# A nanobody against a PqqD family protein

The target, a PqqD family protein from Microcoleaceae, has the sequence: MPKFYIPKYVTTTILEDVIILMDLRKNTYYALKDSAVEFWQALEKYDSFDLAINEVSKSYNASKDVIKKDMENFVFSLLKAGLLDRRPTGI

The binder, a nanobody of 122 residues, starts as: QVQLQESGGGLVQAGGSLRLSCAASGNIGNIDRTGWYRQAPGKEREFVAGIYSGGSTRYADSVKGRFTISRDNAKNTVYLQMNSLKPEDTAVYYCAVLKRLPGSPKLFNIYWGQGTQVTVSS

A model of the two together, with the target as the first chain:
């Protein structure tokens, strides 16, 4: 599994039931809601896609395979927007 | 792009009422949620009330029973009726719209209004 990192230029603010992400390079605001919030928070905490999937799975009755596919699609959106970075290094 | 114009703020005595309006214009398709947030001096911005595309509403505990959010689709306007106002409701009130990004199913853009001041005197 590739490792994903939240870039330093992305800031995170919690606003009730959404997370607001700001890209400091672009002055662009994004919001995450529902399972995306749980996934993002888990990714911040565990720094692991697999562990984040496990954490999100605790809140849902769906199979881990279904959740994993959904979050892979979400990760693709984050990479495309520049809100997540894919690096082979552990730093 | 979505442009938001708030109005209806002002000075009111405790126990009074105000009605805030948030008129949306521009590219207003695919709006997922319109919400009201507030920020008092020296405090972080906090959620007040929200109305979702399906019509459901949510309220912060501190305003339940006193504030009512509603929507007029013909005018693309969301309202916040604020009753039984208290001095602790004093803040700048911001309207925000969450609009779905095309091709990004869980990612939204946020558009903010400029804010309207509400001051509740004792």
């Amino acid at each position: 599994m590739p490792k994903f990192y939240i870039p330093k230029y992305v800031t995170t603010t919690i606003l009730e039931d959404v997370i607001i992400l700001m890209d400091l390079r672009k002055n662009t605001y994004y919001a995450l809601k529902d399972s995306a919030v749980e996934f993002w928070q888990a990714l911040e905490k565990y720094d692991s896609f697999d562990l984040a999937i496990n954490e999100v799975s605790k809140s849902y009755n769906a199979s881990k395979d279904v959740i994993k596919k959904d979050m892979e699609n979400f990760v693709f959106s984050l990479l495309k927007a520049g809100l997540l970075d894919r690096r082979p290094t552990g730093i | 792009q979505v442009q938001l114009q708030e109005s209806g703020g002002g000075l009111v005595q405790a126990g009074g009422s105000l009605r805030l309006s948030c008129a949306a214009s521009g590219n207003i398709g695919n709006i997922d949620r319109t919400g009201w947030y507030r920020q008092a001096p020296g405090k972080e911005r906090e959620f007040v009330a929200g109305i979702y595309s399906g019509g459901s509403t949510r309220y912060a505990d501190s305003v339940k029973g006193r504030f009512t959010i509603s929507r007029d689709n013909a005018k693309n306007t969301v309202y916040l009726q604020m009753n039984s106002l208290k001095p602790e409701d004093t803040a700048v009130y911001y309207c925000a719209v969450l609009k779905r990004l095309p091709g990004s199913p869980k990612l939204f853009n946020i558009y903010w209004g400029q804010g309207t001041q509400v001051t509740v005197s004792s």

The site combines strand and helix. On the target, strand residues Leu15, Val18, Ile20 and Thr28 through Leu32 offer mostly nonpolar and aromatic side chains, while loops carry the charged Glu16, Asp17, Lys33 and Asp34. Helices contribute Ser35, Ala36, Asp70, Met71, Phe74, Ser77 and Leu78.

All structures and outcomes here come from computation, with nothing measured at the bench. Each step edits the best design so far, called the parent sequence, and is judged against it. Residues are numbered sequentially along each chain, without an antibody numbering scheme. The starting nanobody has no reliably predicted position on the target.

## The CDR3 loop

Step 1, Ser104→Pro in the binder's CDR3, is computed to be unfavorable. Proline removes a hydroxyl and restricts the backbone, but neither version docks convincingly, so no contact explains the result. Ser104 stays.

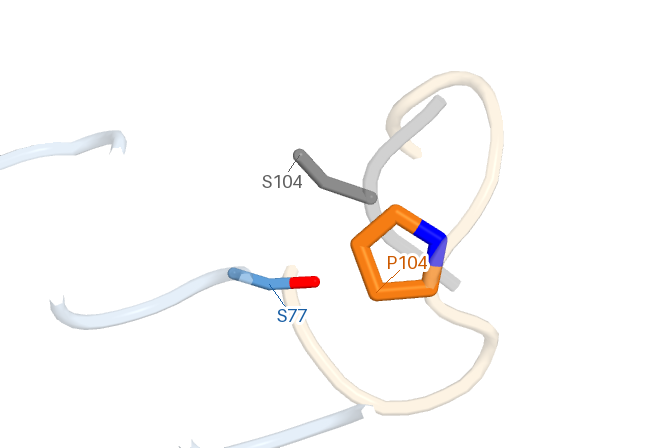
Ser104→Pro is shown with target Ser77, with the old side chain in gray, the new one in orange and the target in blue. These views use one predicted model apiece and draw its polar contacts as dashes; the text follows the consensus of the predictions, so the two can differ.

Step 2 pairs Lys106→Glu with Leu107→Glu and is inferior by the score. A positive side chain and a hydrophobic one both become acidic. The binder's placement remains uncertain and the two effects cannot be separated. Both edits are dropped.

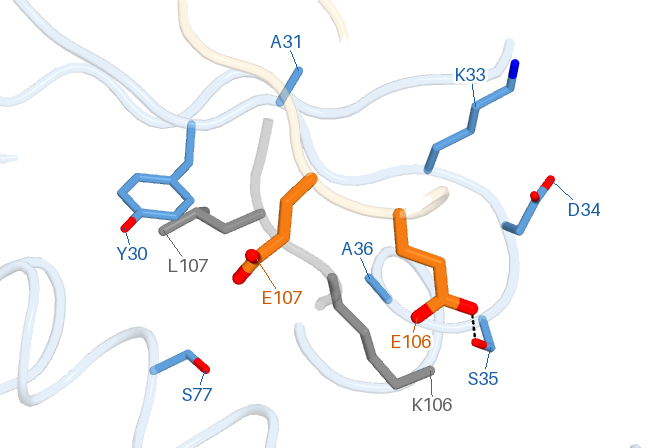
Lys106→Glu and Leu107→Glu are shown with target Tyr30, Ala31, Lys33 through Ala36, and Ser77.

In step 3, Leu98→Tyr and Ile110→Thr leave the modelled interaction essentially unchanged. One CDR3 position gains a ring and the other becomes smaller and more polar. With no dependable binding mode before or after, the tie says little about either, and the parent sequence stands.

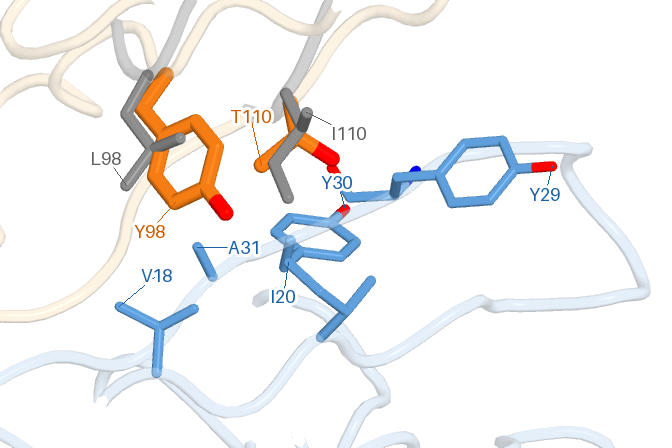
Leu98→Tyr and Ile110→Thr appear with target Val18, Ile20, Tyr29, Tyr30 and Ala31.

Step 4, Leu107→Asn with Phe108→Tyr, is predicted to destabilize the complex. Both edits add polarity to a hydrophobic stretch of the loop. That may be the cost, although there is still no trustworthy structure in which to check it. Neither is kept.

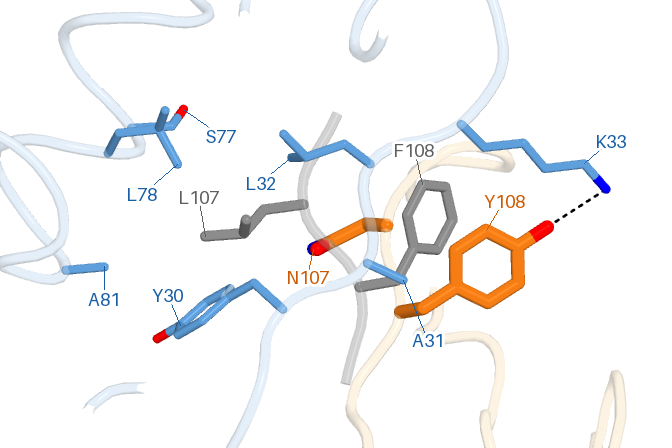
Leu107→Asn and Phe108→Tyr are drawn with target Tyr30 through Lys33, Ser77, Leu78 and Ala81.

Asn109→Ser, in step 5, is computed to be neutral. One small polar side chain replaces another, the docking stays unresolved, and the edit is set aside.

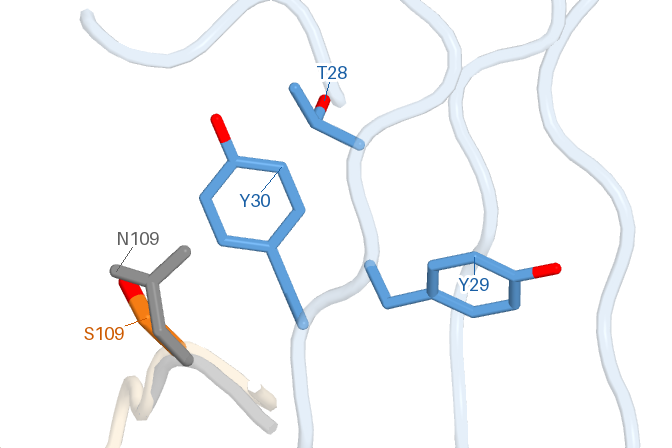
Asn109→Ser is shown with target Thr28, Tyr29 and Tyr30.

With Asn109→Tyr in step 6, the modelled interaction gets stronger. The binder now takes up a defined position, with Tyr109 lying against target Thr28 and Tyr30. Since serine made no difference here, the likely benefit is the broad aromatic ring, which can cover surface that a short polar side chain cannot. Tyr109 enters the parent sequence.

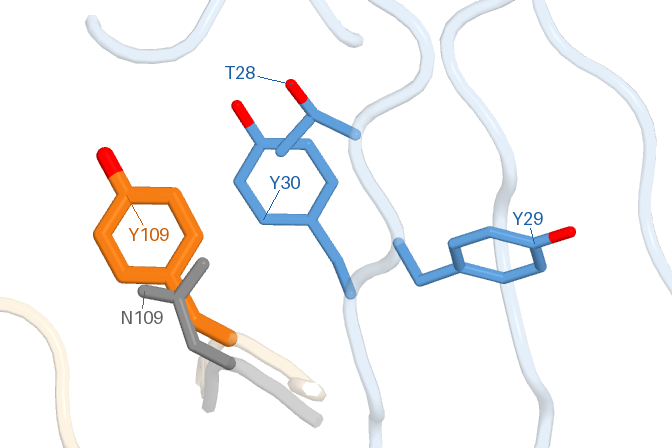
Asn109→Tyr is shown with target Thr28, Tyr29 and Tyr30.

## Along the target strand at Tyr29 to Ala31

Step 7, Phe108→Val, is computed to be unfavorable. In the parent sequence, binder Phe108 forms a backbone hydrogen bond with target Ala31 and rests its side chain on Ala31 and Lys33. With valine, the binder's placement becomes uncertain again. Valine is short and branches at the β carbon, so it may fail to reach the same surface. The edit is discarded.

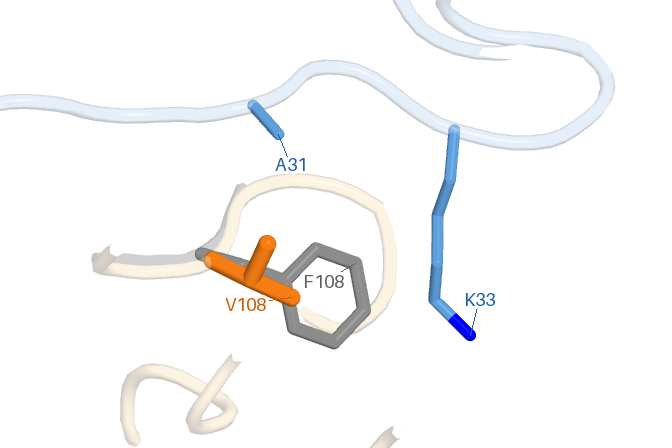
Phe108→Val is drawn with target Ala31 and Lys33.

In step 8, Leu98→Arg is predicted to destabilize the complex greatly. Binder Leu98 touches target Ala31, whereas the arginine variant has no reliable docked structure. A methyl group offers nothing to compensate a charge, and the positive target Lys33 lies nearby, so arginine plausibly suits this spot poorly. Leu98 remains.

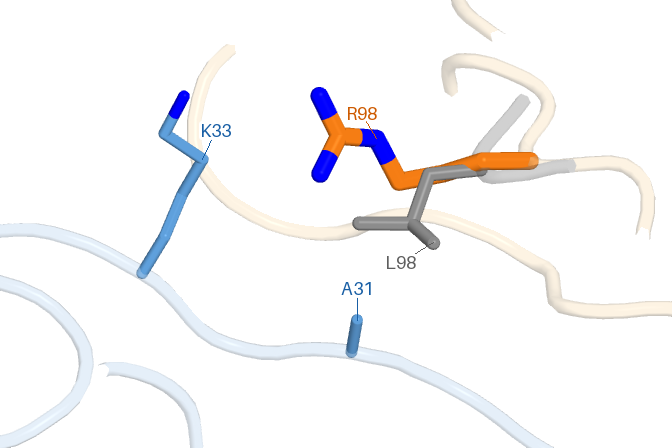
Leu98→Arg is drawn with target Ala31 and Lys33.

Step 9 combines Phe108→Ile and Ile110→Phe and is far inferior by the score. Binder Ile110 nestles against target Ile20, Tyr29, Tyr30 and Ala31, and its backbone hydrogen bonds to Tyr29. Together with the bond from position 108, this lays CDR3 along the target strand. Exchanging the two side chains leaves no well-defined complex. The ring may crowd position 110, or isoleucine may share valine's difficulty at 108. Both edits are rejected.

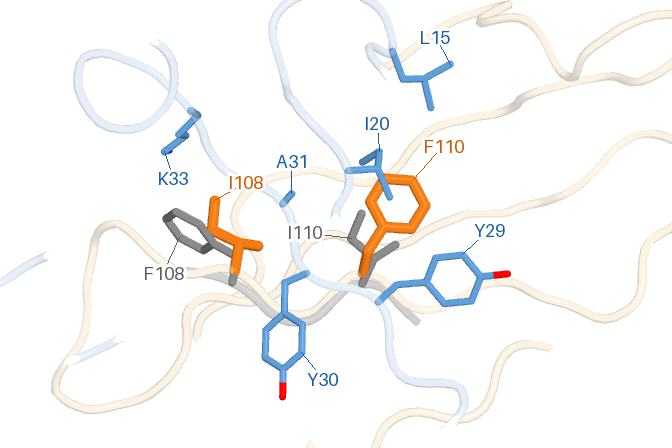
Phe108→Ile and Ile110→Phe appear with target Leu15, Ile20, Tyr29, Tyr30, Ala31 and Lys33.

Phe108→Leu, in step 10, is computed to be highly favorable. Leucine keeps the same backbone bond to target Ala31 and the same packing on Ala31 and Lys33, so its own contacts do not explain the gain. The differences lie elsewhere. Binder Lys106 leaves target Phe39 and Phe74 and forms a backbone hydrogen bond with target Lys33, while Arg58 in CDR2 gains a salt bridge to target Glu16. Leucine, longer than valine and less bulky than phenylalanine, may let the binder seat more closely. Leu108 is carried forward.

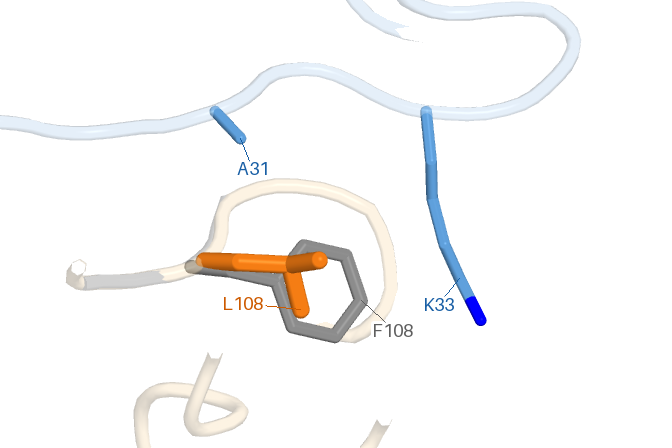
Phe108→Leu is drawn with target Ala31 and Lys33.

## Around target Tyr30 and Lys33

Step 11, Lys106→His, is about equal to the parent sequence by the score. Histidine preserves the backbone bond to target Lys33. It gives up lysine's hydrogen bond to target Ser35, makes one to Asp70, and packs against Ala36, Asp70 and Phe74. The added contacts bring no clear predicted gain, and Lys106 is retained.

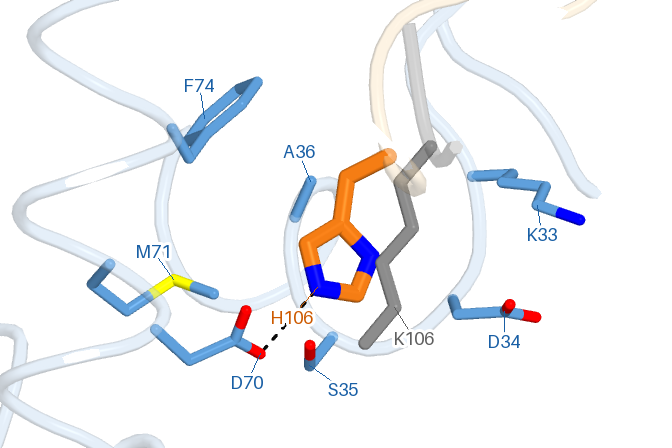
Lys106→His is shown with target Lys33 through Ala36, Asp70, Met71 and Phe74.

The modelled interaction gets much weaker with Leu101→Pro in step 12. Binder Leu101 leans on target Tyr30, but proline holds no lasting contact with the target, and binder Tyr109 also loses touch with target Thr28. Proline's short reach and constrained backbone may disturb the loop beyond the edited position. The edit is dropped.

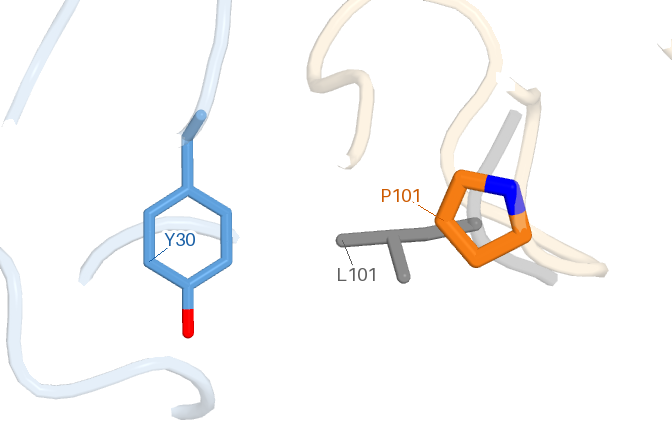
Leu101→Pro is shown with target Tyr30.

Step 13, Leu101→Ile, is predicted neither to stabilize nor to destabilize the complex appreciably. Isoleucine packs on target Tyr30 as leucine does, suggesting that hydrophobic bulk matters more here than the exact branching. The parent sequence keeps leucine.

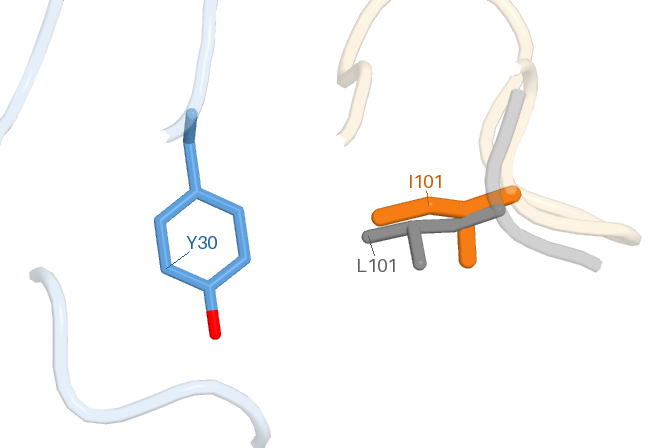
Leu101→Ile is shown with target Tyr30.

Leu101→Val and Pro105→Ser, together in step 14, are computed to be unfavorable. Valine only grazes target Tyr30, and position 105 merely brushes target Lys33 as either proline or serine. Binder Lys106 loses its hydrogen bond to target Ser35, Leu107 its packing on target Leu78, and Tyr109 its packing on target Thr28. A shorter side chain at 101 or a more flexible loop at 105 could each loosen CDR3. Neither edit is adopted.

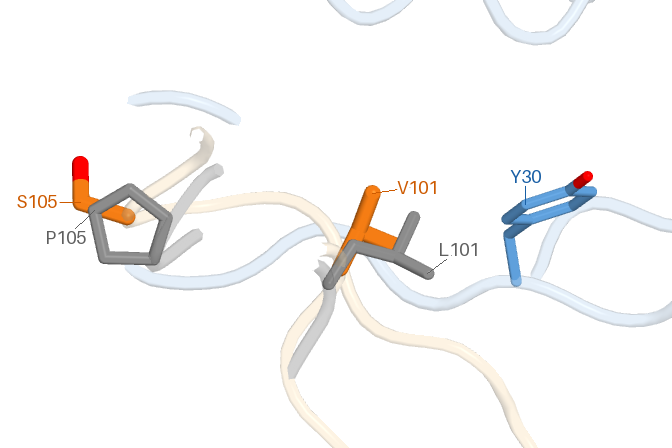
Leu101→Val and Pro105→Ser appear with target Tyr30.

## The charged loops and the adjoining helices

Step 15 joins Arg33→Glu in CDR1 with Pro105→Ser and is inferior by the score. Binder Arg33 forms a salt bridge with target Asp17 but also sits near the like charge of target Lys33. Glutamate pairs with that lysine instead, giving up Asp17, while Ser105 makes no consistent contact.

Elsewhere, binder Asp32 stops packing on target Lys33, and the bridge from binder Arg58 to target Glu16 breaks. Binder Lys106 loses its backbone bond and returns to target Phe39 and Phe74. A locally attractive charge pair can thus come with losses across the interface, though the serine may share responsibility. Both edits are discarded.

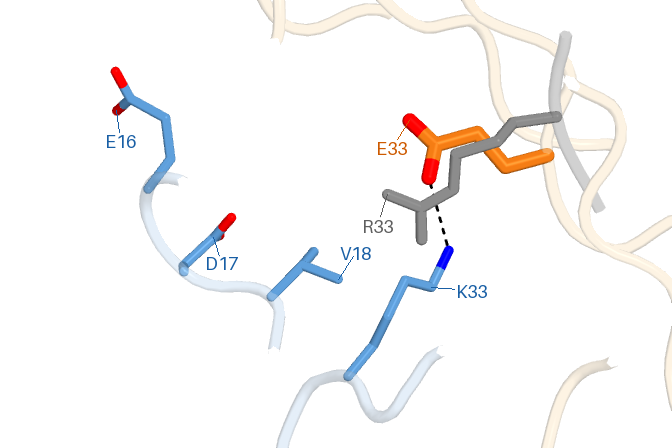
Arg33→Glu in the binder is drawn with target Glu16, Asp17, Val18 and Lys33.

In step 16, Leu107→Phe leaves the modelled interaction about as strong as before. Binder Leu107 lies between strand and helix, touching target Tyr30, Ser77, Leu78 and Leu83. Phenylalanine keeps these contacts and adds Leu32 and Ala81, while binder Lys106 gains packing on target Lys33. The site seems to accept a larger hydrophobic group without rewarding it, and Leu107 stays.

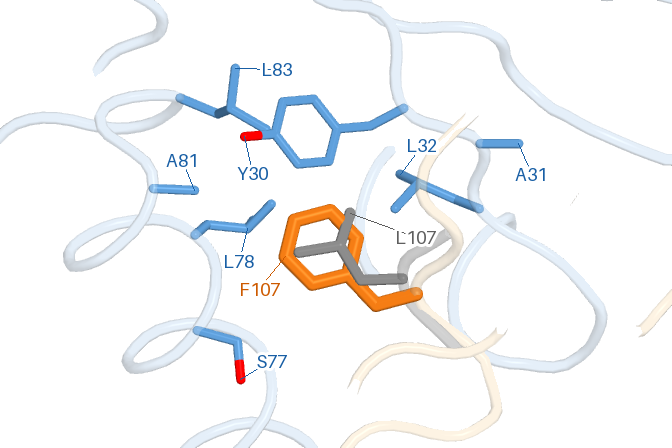
Leu107→Phe is shown with target Tyr30, Ala31, Leu32, Ser77, Leu78, Ala81 and Leu83.

Step 17, Leu98→Phe with Lys106→His, is predicted to stabilize the complex. Binder Phe98 keeps the contact with target Ala31 and extends to Ile20. His106 makes the same contacts as in step 11, and binder Ser104 loses a hydrogen bond to target Ser77. Because histidine alone was neutral in this same parent sequence, the gain probably comes from phenylalanine covering more nonpolar surface, though it may depend on the pair. Both edits are carried forward.

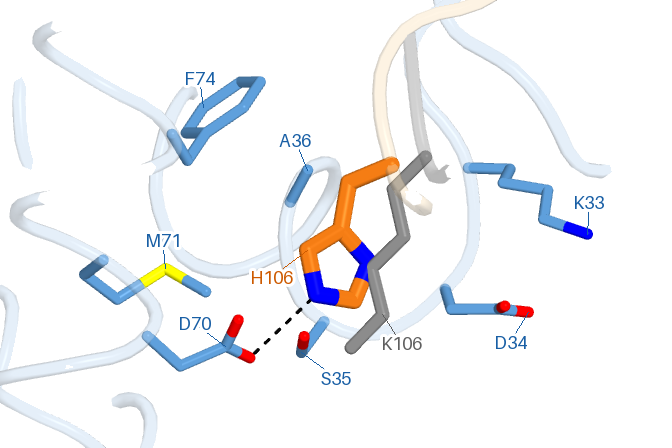
Lys106→His is shown with target Lys33 through Ala36, Asp70, Met71 and Phe74.

Step 18, Leu108→Phe with Ile110→Leu, is computed to be unfavorable. Both positions keep their backbone bonds, but Leu110 no longer packs on target Ala31, and binder His106 loses its backbone bond to target Lys33. New contacts from binder Arg58, Phe98 and Ser104, to target Asp17, Val18 and Ser77 respectively, do not compensate. The result agrees with the preference for Leu108 in step 10, although the share due to Leu110 is unknown. The parent sequence is unchanged.

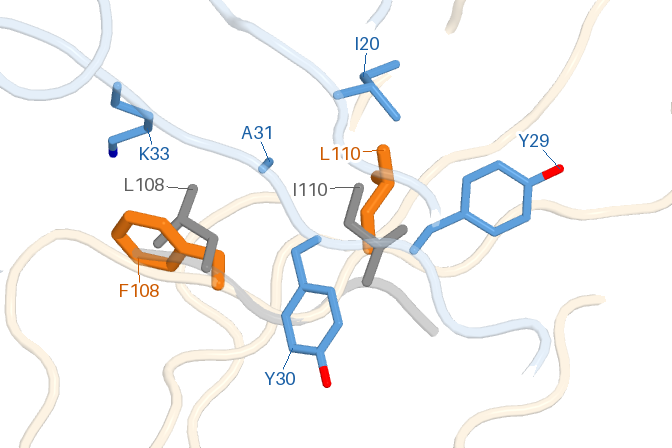
Leu108→Phe and Ile110→Leu appear with target Ile20, Tyr29, Tyr30, Ala31 and Lys33.

## The interface as a whole

The best design comes from step 17 and carries Leu98→Phe, Lys106→His, Phe108→Leu and Asn109→Tyr. It is far superior to the start by the score, and its interface is predicted with confidence.

Its sequence is: QVQLQESGGGLVQAGGSLRLSCAASGNIGNIDRTGWYRQAPGKEREFVAGIYSGGSTRYADSVKGRFTISRDNAKNTVYLQMNSLKPEDTAVYYCAVFKRLPGSPHLLYIYWGQGTQVTVSS

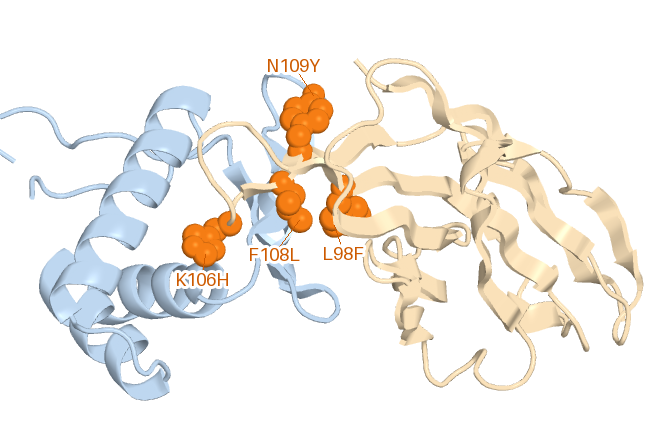
The whole final complex has the target in pale blue and the binder in pale orange, with side chains that differ from the start as orange spheres.

The predictions favor a CDR3 that runs along the target strand, with backbone hydrogen bonds from binder positions 106, 108 and 110 to target Lys33, Ala31 and Tyr29. Leucine is the preferred side chain tested at binder position 108, and tyrosine at 109. Position 110 appears well served by isoleucine, although it is never edited alone.

Around this core, the models favor hydrophobic cover. Binder Phe98 spans target Ile20 and Ala31, leucine or isoleucine at 101 covers target Tyr30, and leucine or phenylalanine at 107 reaches the helix at target Ser77 and Leu78. Position 106 accepts lysine or histidine. Framework Tyr37, Phe47 and Trp112, none of them varied, rest on target Leu15, Glu16 and Tyr29. At the charged edge, binder Arg33, Arg58 and Asp32 pair with target Asp17, Glu16 and Lys33.

The predictions argue against arginine at binder position 98, proline at 101 and valine at 108. With less certainty, because these edits came in pairs, they also discourage polar residues at 107, a ring at 110 and charge reversal at binder Arg33. Above all, they favor side chains that fit the nonpolar surface while preserving the backbone pairing, since additional contacts alone do not reliably strengthen the modelled complex.